Designing a minibinder against OCA1

The target is OCA1, a putative tyrosine-protein phosphatase from the fungus Mycosarcoma maydis; the sequence shown may be one domain of it.

Target sequence: MLVPPPNYGMVEENFYRSGQPDQLNFPFLEKLGLKSVIWLAPEEPEPGFLDFCVDQNIELHHLGVLYSTNAWDPITEEVVLQALHLLVQPATYPVLVMCNLGRHRTGTVVGCFRKLQRWNLSAILEEYRRFVGGQKYRILNEQFIELFDEELVFGASY

The site is mostly loops, with some helix, and mixes acidic, basic and nonpolar side chains. The binder has 87 residues.

Starting design: SESREERYRRIVKEGRGEYIELVEEMQKKIGDKPGLSGEIEKAKEELDELKEEFLKIPNIDKRELDEYRDQAADIVEDFRLIVLALQ

Co-folded model of the target and the binder:
Amino acid sequence: MLVPPPNYGMVEENFYRSGQPDQLNFPFLEKLGLKSVIWLAPEEPEPGFLDFCVDQNIELHHLGVLYSTNAWDPITEEVVLQALHLLVQPATYPVLVMCNLGRHRTGTVVGCFRKLQRWNLSAILEEYRRFVGGQKYRILNEQFIELFDEELVFGASY
Amino acid sequence: SESREERYRRIVKEGRGEYIELVEEMQKKIGDKPGLSGEIEKAKEELDELKEEFLKIPNIDKRELDEYRDQAADIVEDFRLIVLALQ
């Protein structure tokens, strides 16, 4: 039996999201054929997951260390832009985007990615809230998604 | 030298101490600002309550630790919103 990582979801074909996997989840991840992992937490991933990425020839992008000093501070615009720059490149795929629980940092990146796809805000926030999985939303993250200028991903606007 | 498995087990065992320090750091960031509303004092009480609940768990694992860190971050988020609304 293959066990998906915590809070697992498919954002798009070959584009996945989750919280940090453990050893139980590795056979499932092997089936995804991942080329890249985007890690959004400021601390390093667990050693077993780092070993898994080396063994599977997965390129790990530790973006959470950029412009962040601790695990409870909100994700910054710069980290989101770096993640989206990777996510618009076909060479990044198949890709897994993750943080510790796959909720707020991951949800903000995915929400801003949906802005690139021109989803309406209510659909974006419904998806964000679904993966948060609780009664407590982070209004500042939702405002970040709403106000995020997706044209920054591609440089100067017209 | 320490194996990767031994390092993981040590990190999980020690993560309880890290969580307590995280909660105390968040309480320090909230501080004792004069003229603060009752909501800010409630946030400080919630952080204290969360810390006491965390201390009751003798063998917390990494996922449980991350859940408690997430709850503390929710409380800090409410505080940040209050501070922004007062400006």
């Amino acid at each position: 039996m293959l066990v998906p990582p915590p809070n697992y979801g498919m954002v798009e074909e070959n584009f996945y999201r989750s919280g940090q996997p453990d050893q139980l989840n590795f056979p499932f991840l092997e089936k995804l054929g991942l080329k890249s992992v985007i890690w959004l937490a400021p601390e390093e991933p667990e050693p077993g997951f780092l070993d898994f990425c080396v063994d599977q020839n997965i390129e790990l992008h530790h973006l959470g260390v950029l412009y962040s000093t601790n695990a409870w501070d909100p994700i910054t615009e710069e980290v989101v832009l770096q993640a989206l720059h990777l996510l618009v490149q076909p060479a990044t795929y198949p890709v897994l985007v993750m943080c510790n629980l796959g909720r707020h940092r991951t949800g903000t990146v995915v929400g801003c990615f949906r802005k690139l796809q021109r989803w309406n805000l209510s659909a974006i926030l419904e998806e964000y809230r679904r993966f948060v999985g609780g009664q407590k939303y982070r209004i500042l993250n939702e405002q970040f998604i709403e106000l995020f200028d997706e044209e920054l991903v591609f440089g100067a606007s017209y | 030298s320490e194996s990767r498995e031994e390092r993981y087990r040590r990190i999980v065992k020690e993560g309880r101490g890290e969580y307590i320090e995280l909660v105390e750091e968040m309480q320090k960031k909230i501080g004792d600002k004069p003229g603060l509303s009752g909501e800010i004092e409630k946030a400080k009480e919630e952080l204290d309550e969360l810390k006491e609940e965390f201390l009751k768990i003798p063998n917390i694992d990494k996922r449980e630790l991350d859940e408690y860190r997430d709850q503390a971050a929710d409380i800090v988020e409410d505080f940040r919103l209050i501070v922004l609304a007062l400006q």

Every structure here, and every gain, loss or tie, is estimated by computation rather than measured.

Problem 1. What does p.Leu84Phe, in the binder's third helix, do to the starting design?

Solution. It is expected to hurt. Leu84 rests against target Leu140, whereas with phenylalanine the binder cannot be placed reliably. The ring may be too bulky.

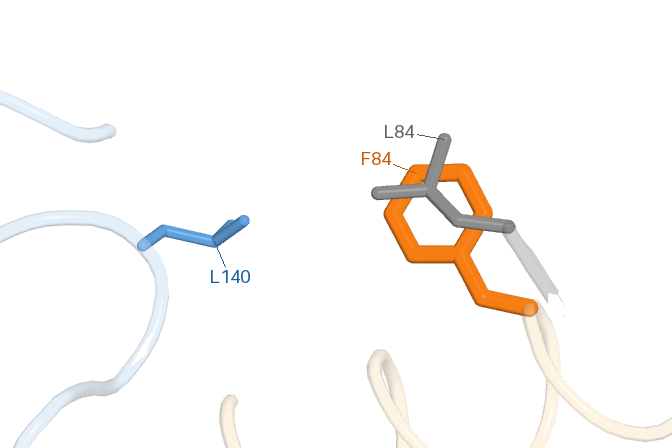
The p.Leu84Phe swap beside target Leu140, with the old side chain gray, the new one orange and target residues blue. The close-ups each come from a single predicted structure, whose polar contacts are dashed; the text counts only contacts that most of the models share.

Problem 2. What if the third helix takes p.Lys62Asn and p.Arg63Tyr together?

Solution. The pair is expected to hurt. Lys62 grazes target Gln20, Glu46 and Asn100, and Arg63 lies against target Pro6. Afterward no dependable binding arrangement emerges, and neither swap can be blamed alone.

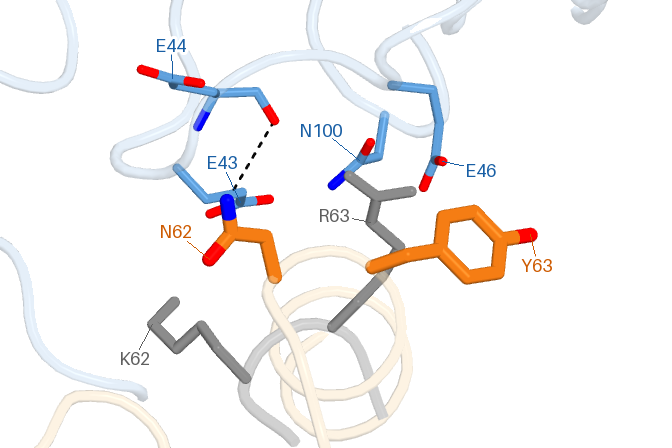
The p.Lys62Asn and p.Arg63Tyr swaps, old binder overlaid on the new pose, with target Glu43, Glu44, Glu46 and Asn100.

Problem 3. How does p.Asp70Tyr fare, further along that helix?

Solution. Expect it to hurt. Asp70 touches target Leu101, forms salt bridges with target Arg103 and Arg138, and hydrogen-bonds to the latter through its backbone. Tyrosine leaves the binder's placement uncertain, plausibly because a neutral ring cannot balance those positive charges.

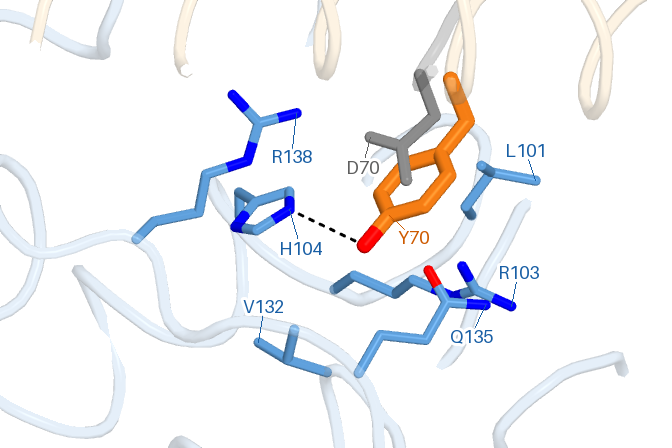
The p.Asp70Tyr swap with target Leu101, Arg103, His104, Val132, Gln135 and Arg138.

Problem 4. Still from the starting design, what about p.Val23Leu in the first helix with p.Lys62Gly in the third?

Solution. Together they are expected to help greatly, giving the best design so far. Neither residue at position 23 holds a target contact, while Gly62 replaces lysine's glancing touches with a backbone hydrogen bond to target Asn100. The binder shifts: its Arg4 and Arg63 bond to the target backbone at Glu44 and Gln20, respectively, though its Asp70 loses the salt bridge to target Arg138. Removing lysine may allow closer seating, but the swaps' effects cannot be separated.

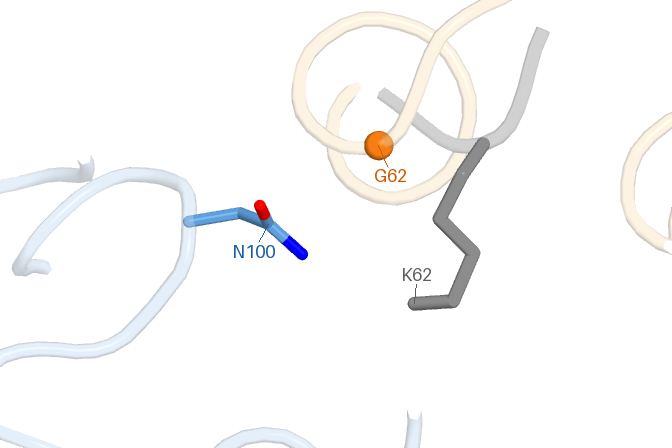
The p.Lys62Gly swap, old binder overlaid on the new pose, with target Asn100.

Problem 5. What follows from p.Asp66Ser in the third helix?

Solution. This swap is expected to hurt badly and is dropped. Serine keeps aspartate's hydrogen bond to target Asn100 and its packing against target Asn100 and Leu101, but loses the salt bridge to target Arg105. Binder Gly62 also loses its hydrogen bond. The charge pairing apparently outweighs any repulsion from nearby target Glu43.

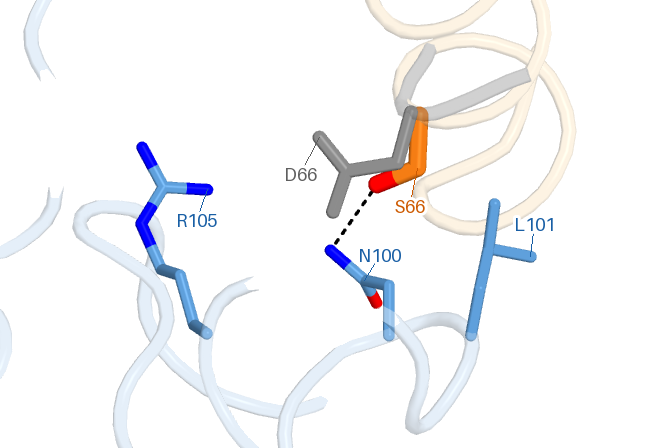
The p.Asp66Ser swap with target Asn100, Leu101 and Arg105.

Problem 6. And p.Arg7Asn, in the first helix?

Solution. No real change is expected, so arginine stays. Neither side chain keeps hold of the target, which may explain the tie.

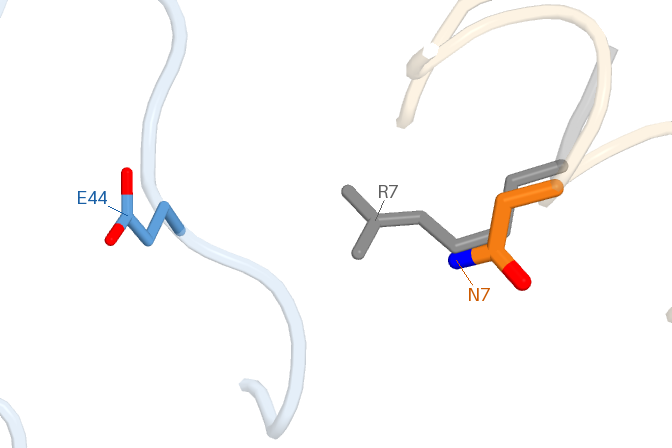
The p.Arg7Asn swap with target Glu44.

Problem 7. Next door, what does p.Tyr8Leu do?

Solution. It is expected to hurt slightly, and tyrosine is retained. Both side chains lie against target Glu43, so the cause is unclear. Binder Asp61 now approaches target Glu46, a possible source of repulsion.

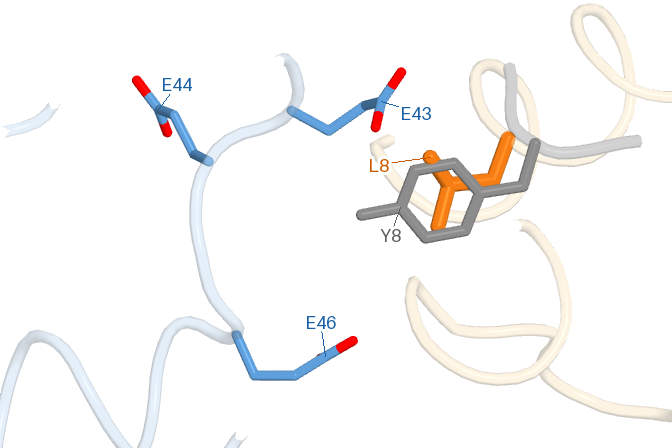
The p.Tyr8Leu swap with target Glu43, Glu44 and Glu46.

Problem 8. How does the design respond to p.Gly15Ala in the first helix?

Solution. The expected effect is neutral, and glycine remains. Neither residue contacts the target consistently. Elsewhere, binder Glu18 gains a bond to the backbone of target Ala71, perhaps offset by binder Arg63 losing its salt bridge to target Asp22.

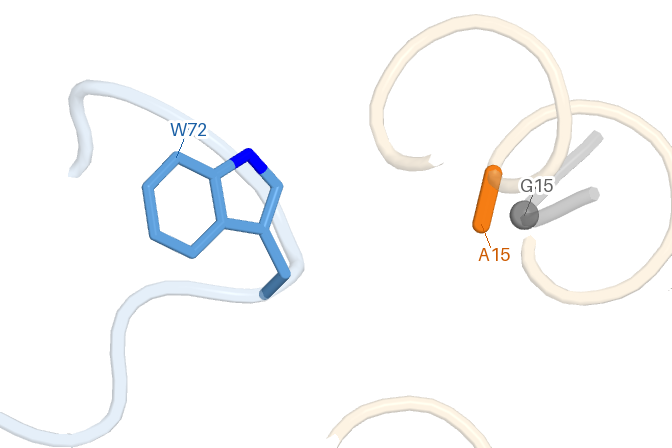
The p.Gly15Ala swap with target Trp72.

Problem 9. Back in the third helix, what comes of p.Gly62Thr?

Solution. It is expected neither to help nor to hurt, and is set aside. Threonine keeps the backbone bond to target Asn100 and adds packing and hydrogen bonds there and at target Glu46. However, binder Arg63 loses its links to target Gln20 and Asp22, so the changes may cancel.

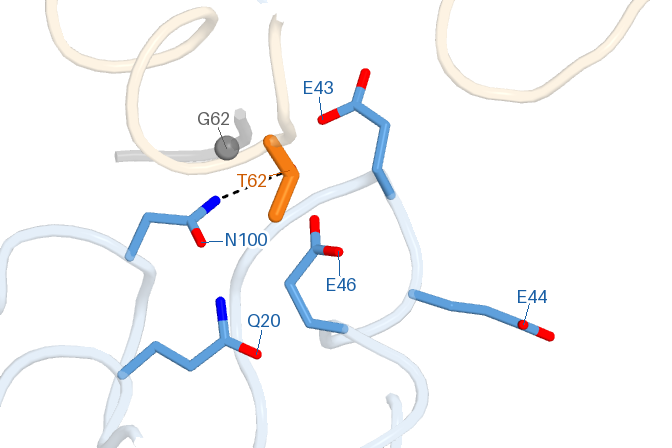
The p.Gly62Thr swap with target Gln20, Glu43, Glu44, Glu46 and Asn100.

Problem 10. What about p.Leu22Gln in the first helix?

Solution. This is expected to help, and it joins the best design so far. Leu22, which lay against target Trp72 at the start, has no lasting contact by now. Glutamine brushes target Asp73, and binder Ile11 settles against target Trp72. A polar group may suit this acidic edge, though the evidence is thin.

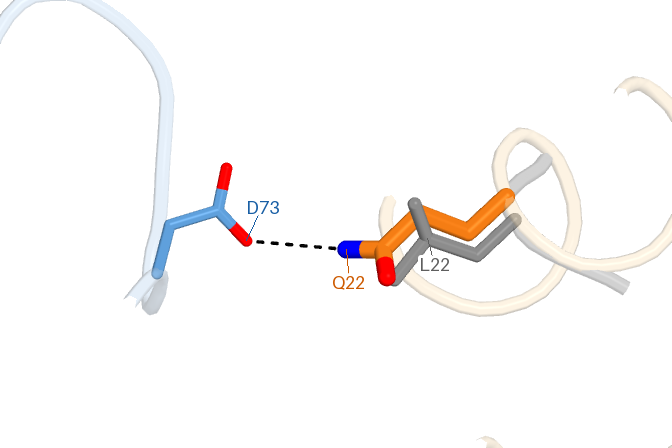
The p.Leu22Gln swap with target Asp73.

Problem 11. Where does p.Arg69Met, in the third helix, lead?

Solution. Expect it to hurt severely; arginine stays. Arg69 forms a salt bridge with target Glu43, despite sitting near positive target Arg105. Methionine instead meets target Tyr67, the binder moves, and its Ile11, Glu18 and Tyr19 all leave target Trp72. The bridge probably helps set the binder's orientation.

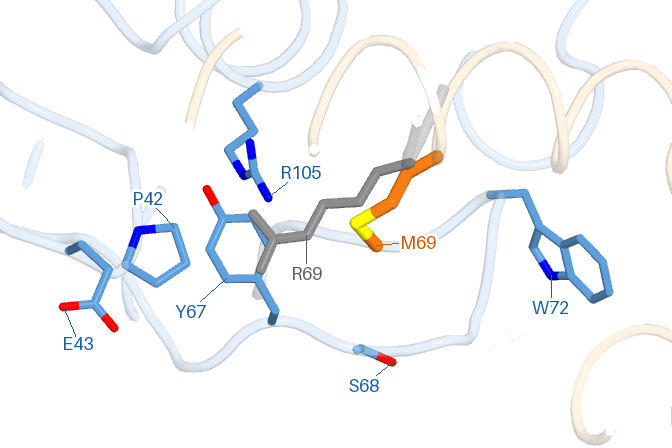
The p.Arg69Met swap with target Pro42, Glu43, Tyr67, Ser68, Trp72 and Arg105.

Problem 12. What happens with p.Gly62Asn in the same helix?

Solution. The swap is expected to hurt and is discarded. Asparagine keeps the backbone bond to target Asn100 and adds hydrogen bonds to target Gln20, Glu44, Glu46 and Asn100. Yet binder Ile11, Glu18 and Tyr19 again lose target Trp72, which may cost more than the local bonds repay.

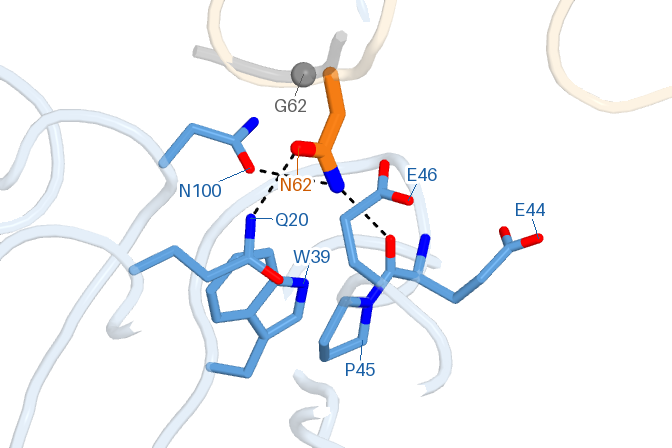
The p.Gly62Asn swap with target Gln20, Trp39, Glu44, Pro45, Glu46 and Asn100.

Problem 13. In a binder loop, what does p.Lys33Tyr bring?

Solution. Little difference is expected, and lysine is kept. Neither residue engages the target steadily, so the loop seems peripheral.

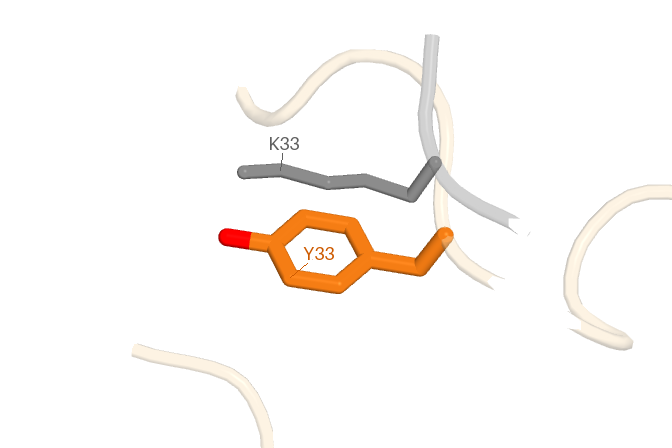
The p.Lys33Tyr swap, with no target residue near enough to draw.

Problem 14. How does p.Arg7Lys, in the first helix, compare with the best design so far?

Solution. This trial is an expected tie and is not carried forward. Arginine has no stable contact and lysine only skims target Glu43, consistent with the tolerance of asparagine here.

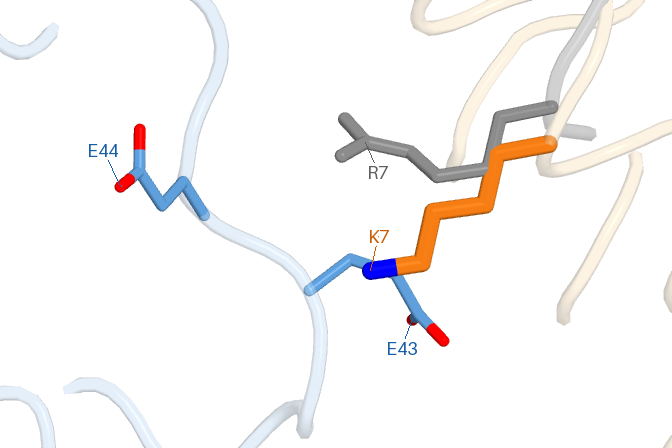
The p.Arg7Lys swap with target Glu43 and Glu44.

Problem 15. What is the effect of p.Ala73Gln in the third helix?

Solution. It is expected to help and is adopted. Alanine scarcely reaches target Arg138, whereas glutamine lies against it, and binder Ile11 gains contact with target Ala71. The longer side chain plausibly fills space that alanine leaves open.

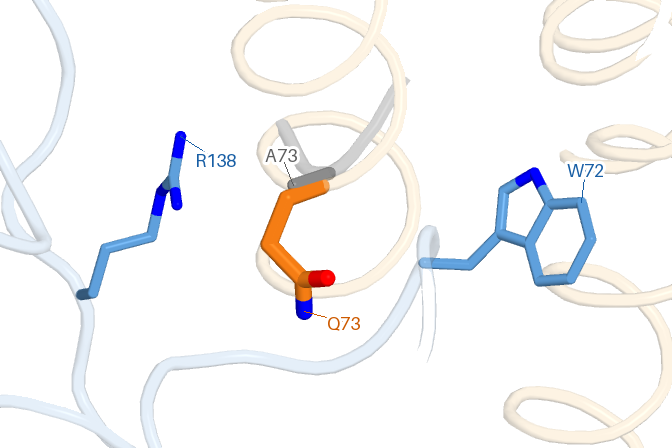
The p.Ala73Gln swap with target Trp72 and Arg138.

The overall best design carries p.Leu22Gln, p.Val23Leu, p.Lys62Gly and p.Ala73Gln. It is predicted to be far better than the start, with a confidently modelled interface.

Final design: SESREERYRRIVKEGRGEYIEQLEEMQKKIGDKPGLSGEIEKAKEELDELKEEFLKIPNIDGRELDEYRDQAQDIVEDFRLIVLALQ

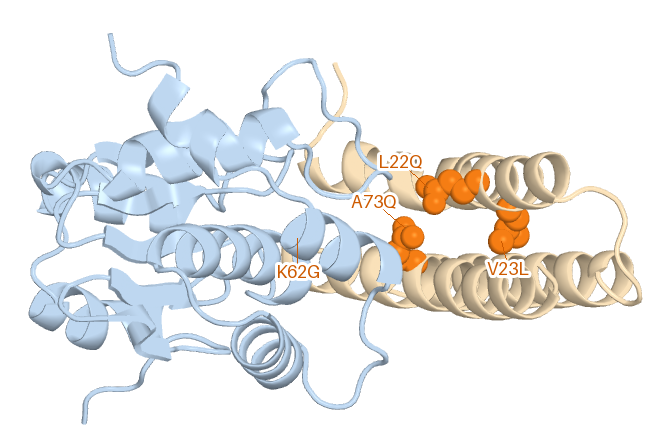
The whole final complex, target pale blue and binder pale orange, with side chains that differ from the start as orange spheres.

What, then, does this target want? The predictions favor a third helix with complementary charges: acidic Asp66 facing target Arg105, acidic Asp70 facing target Arg103 and Arg138, and basic Arg69 facing target Glu43. They also favor glutamine's reach at binder position 73, and glycine or threonine over asparagine at 62. On the first helix, they prefer polar Gln22 and, mildly, aromatic Tyr8, with Ile11, Glu18 and Tyr19 gathered around target Trp72. Binder positions 7, 15 and 33 tolerate the swaps tried.

The predictions argue against neutralizing binder positions 66, 69 or 70 and, at least in the starting design, against phenylalanine at 84. They also caution against buying local hydrogen bonds at the price of the packing around target Trp72.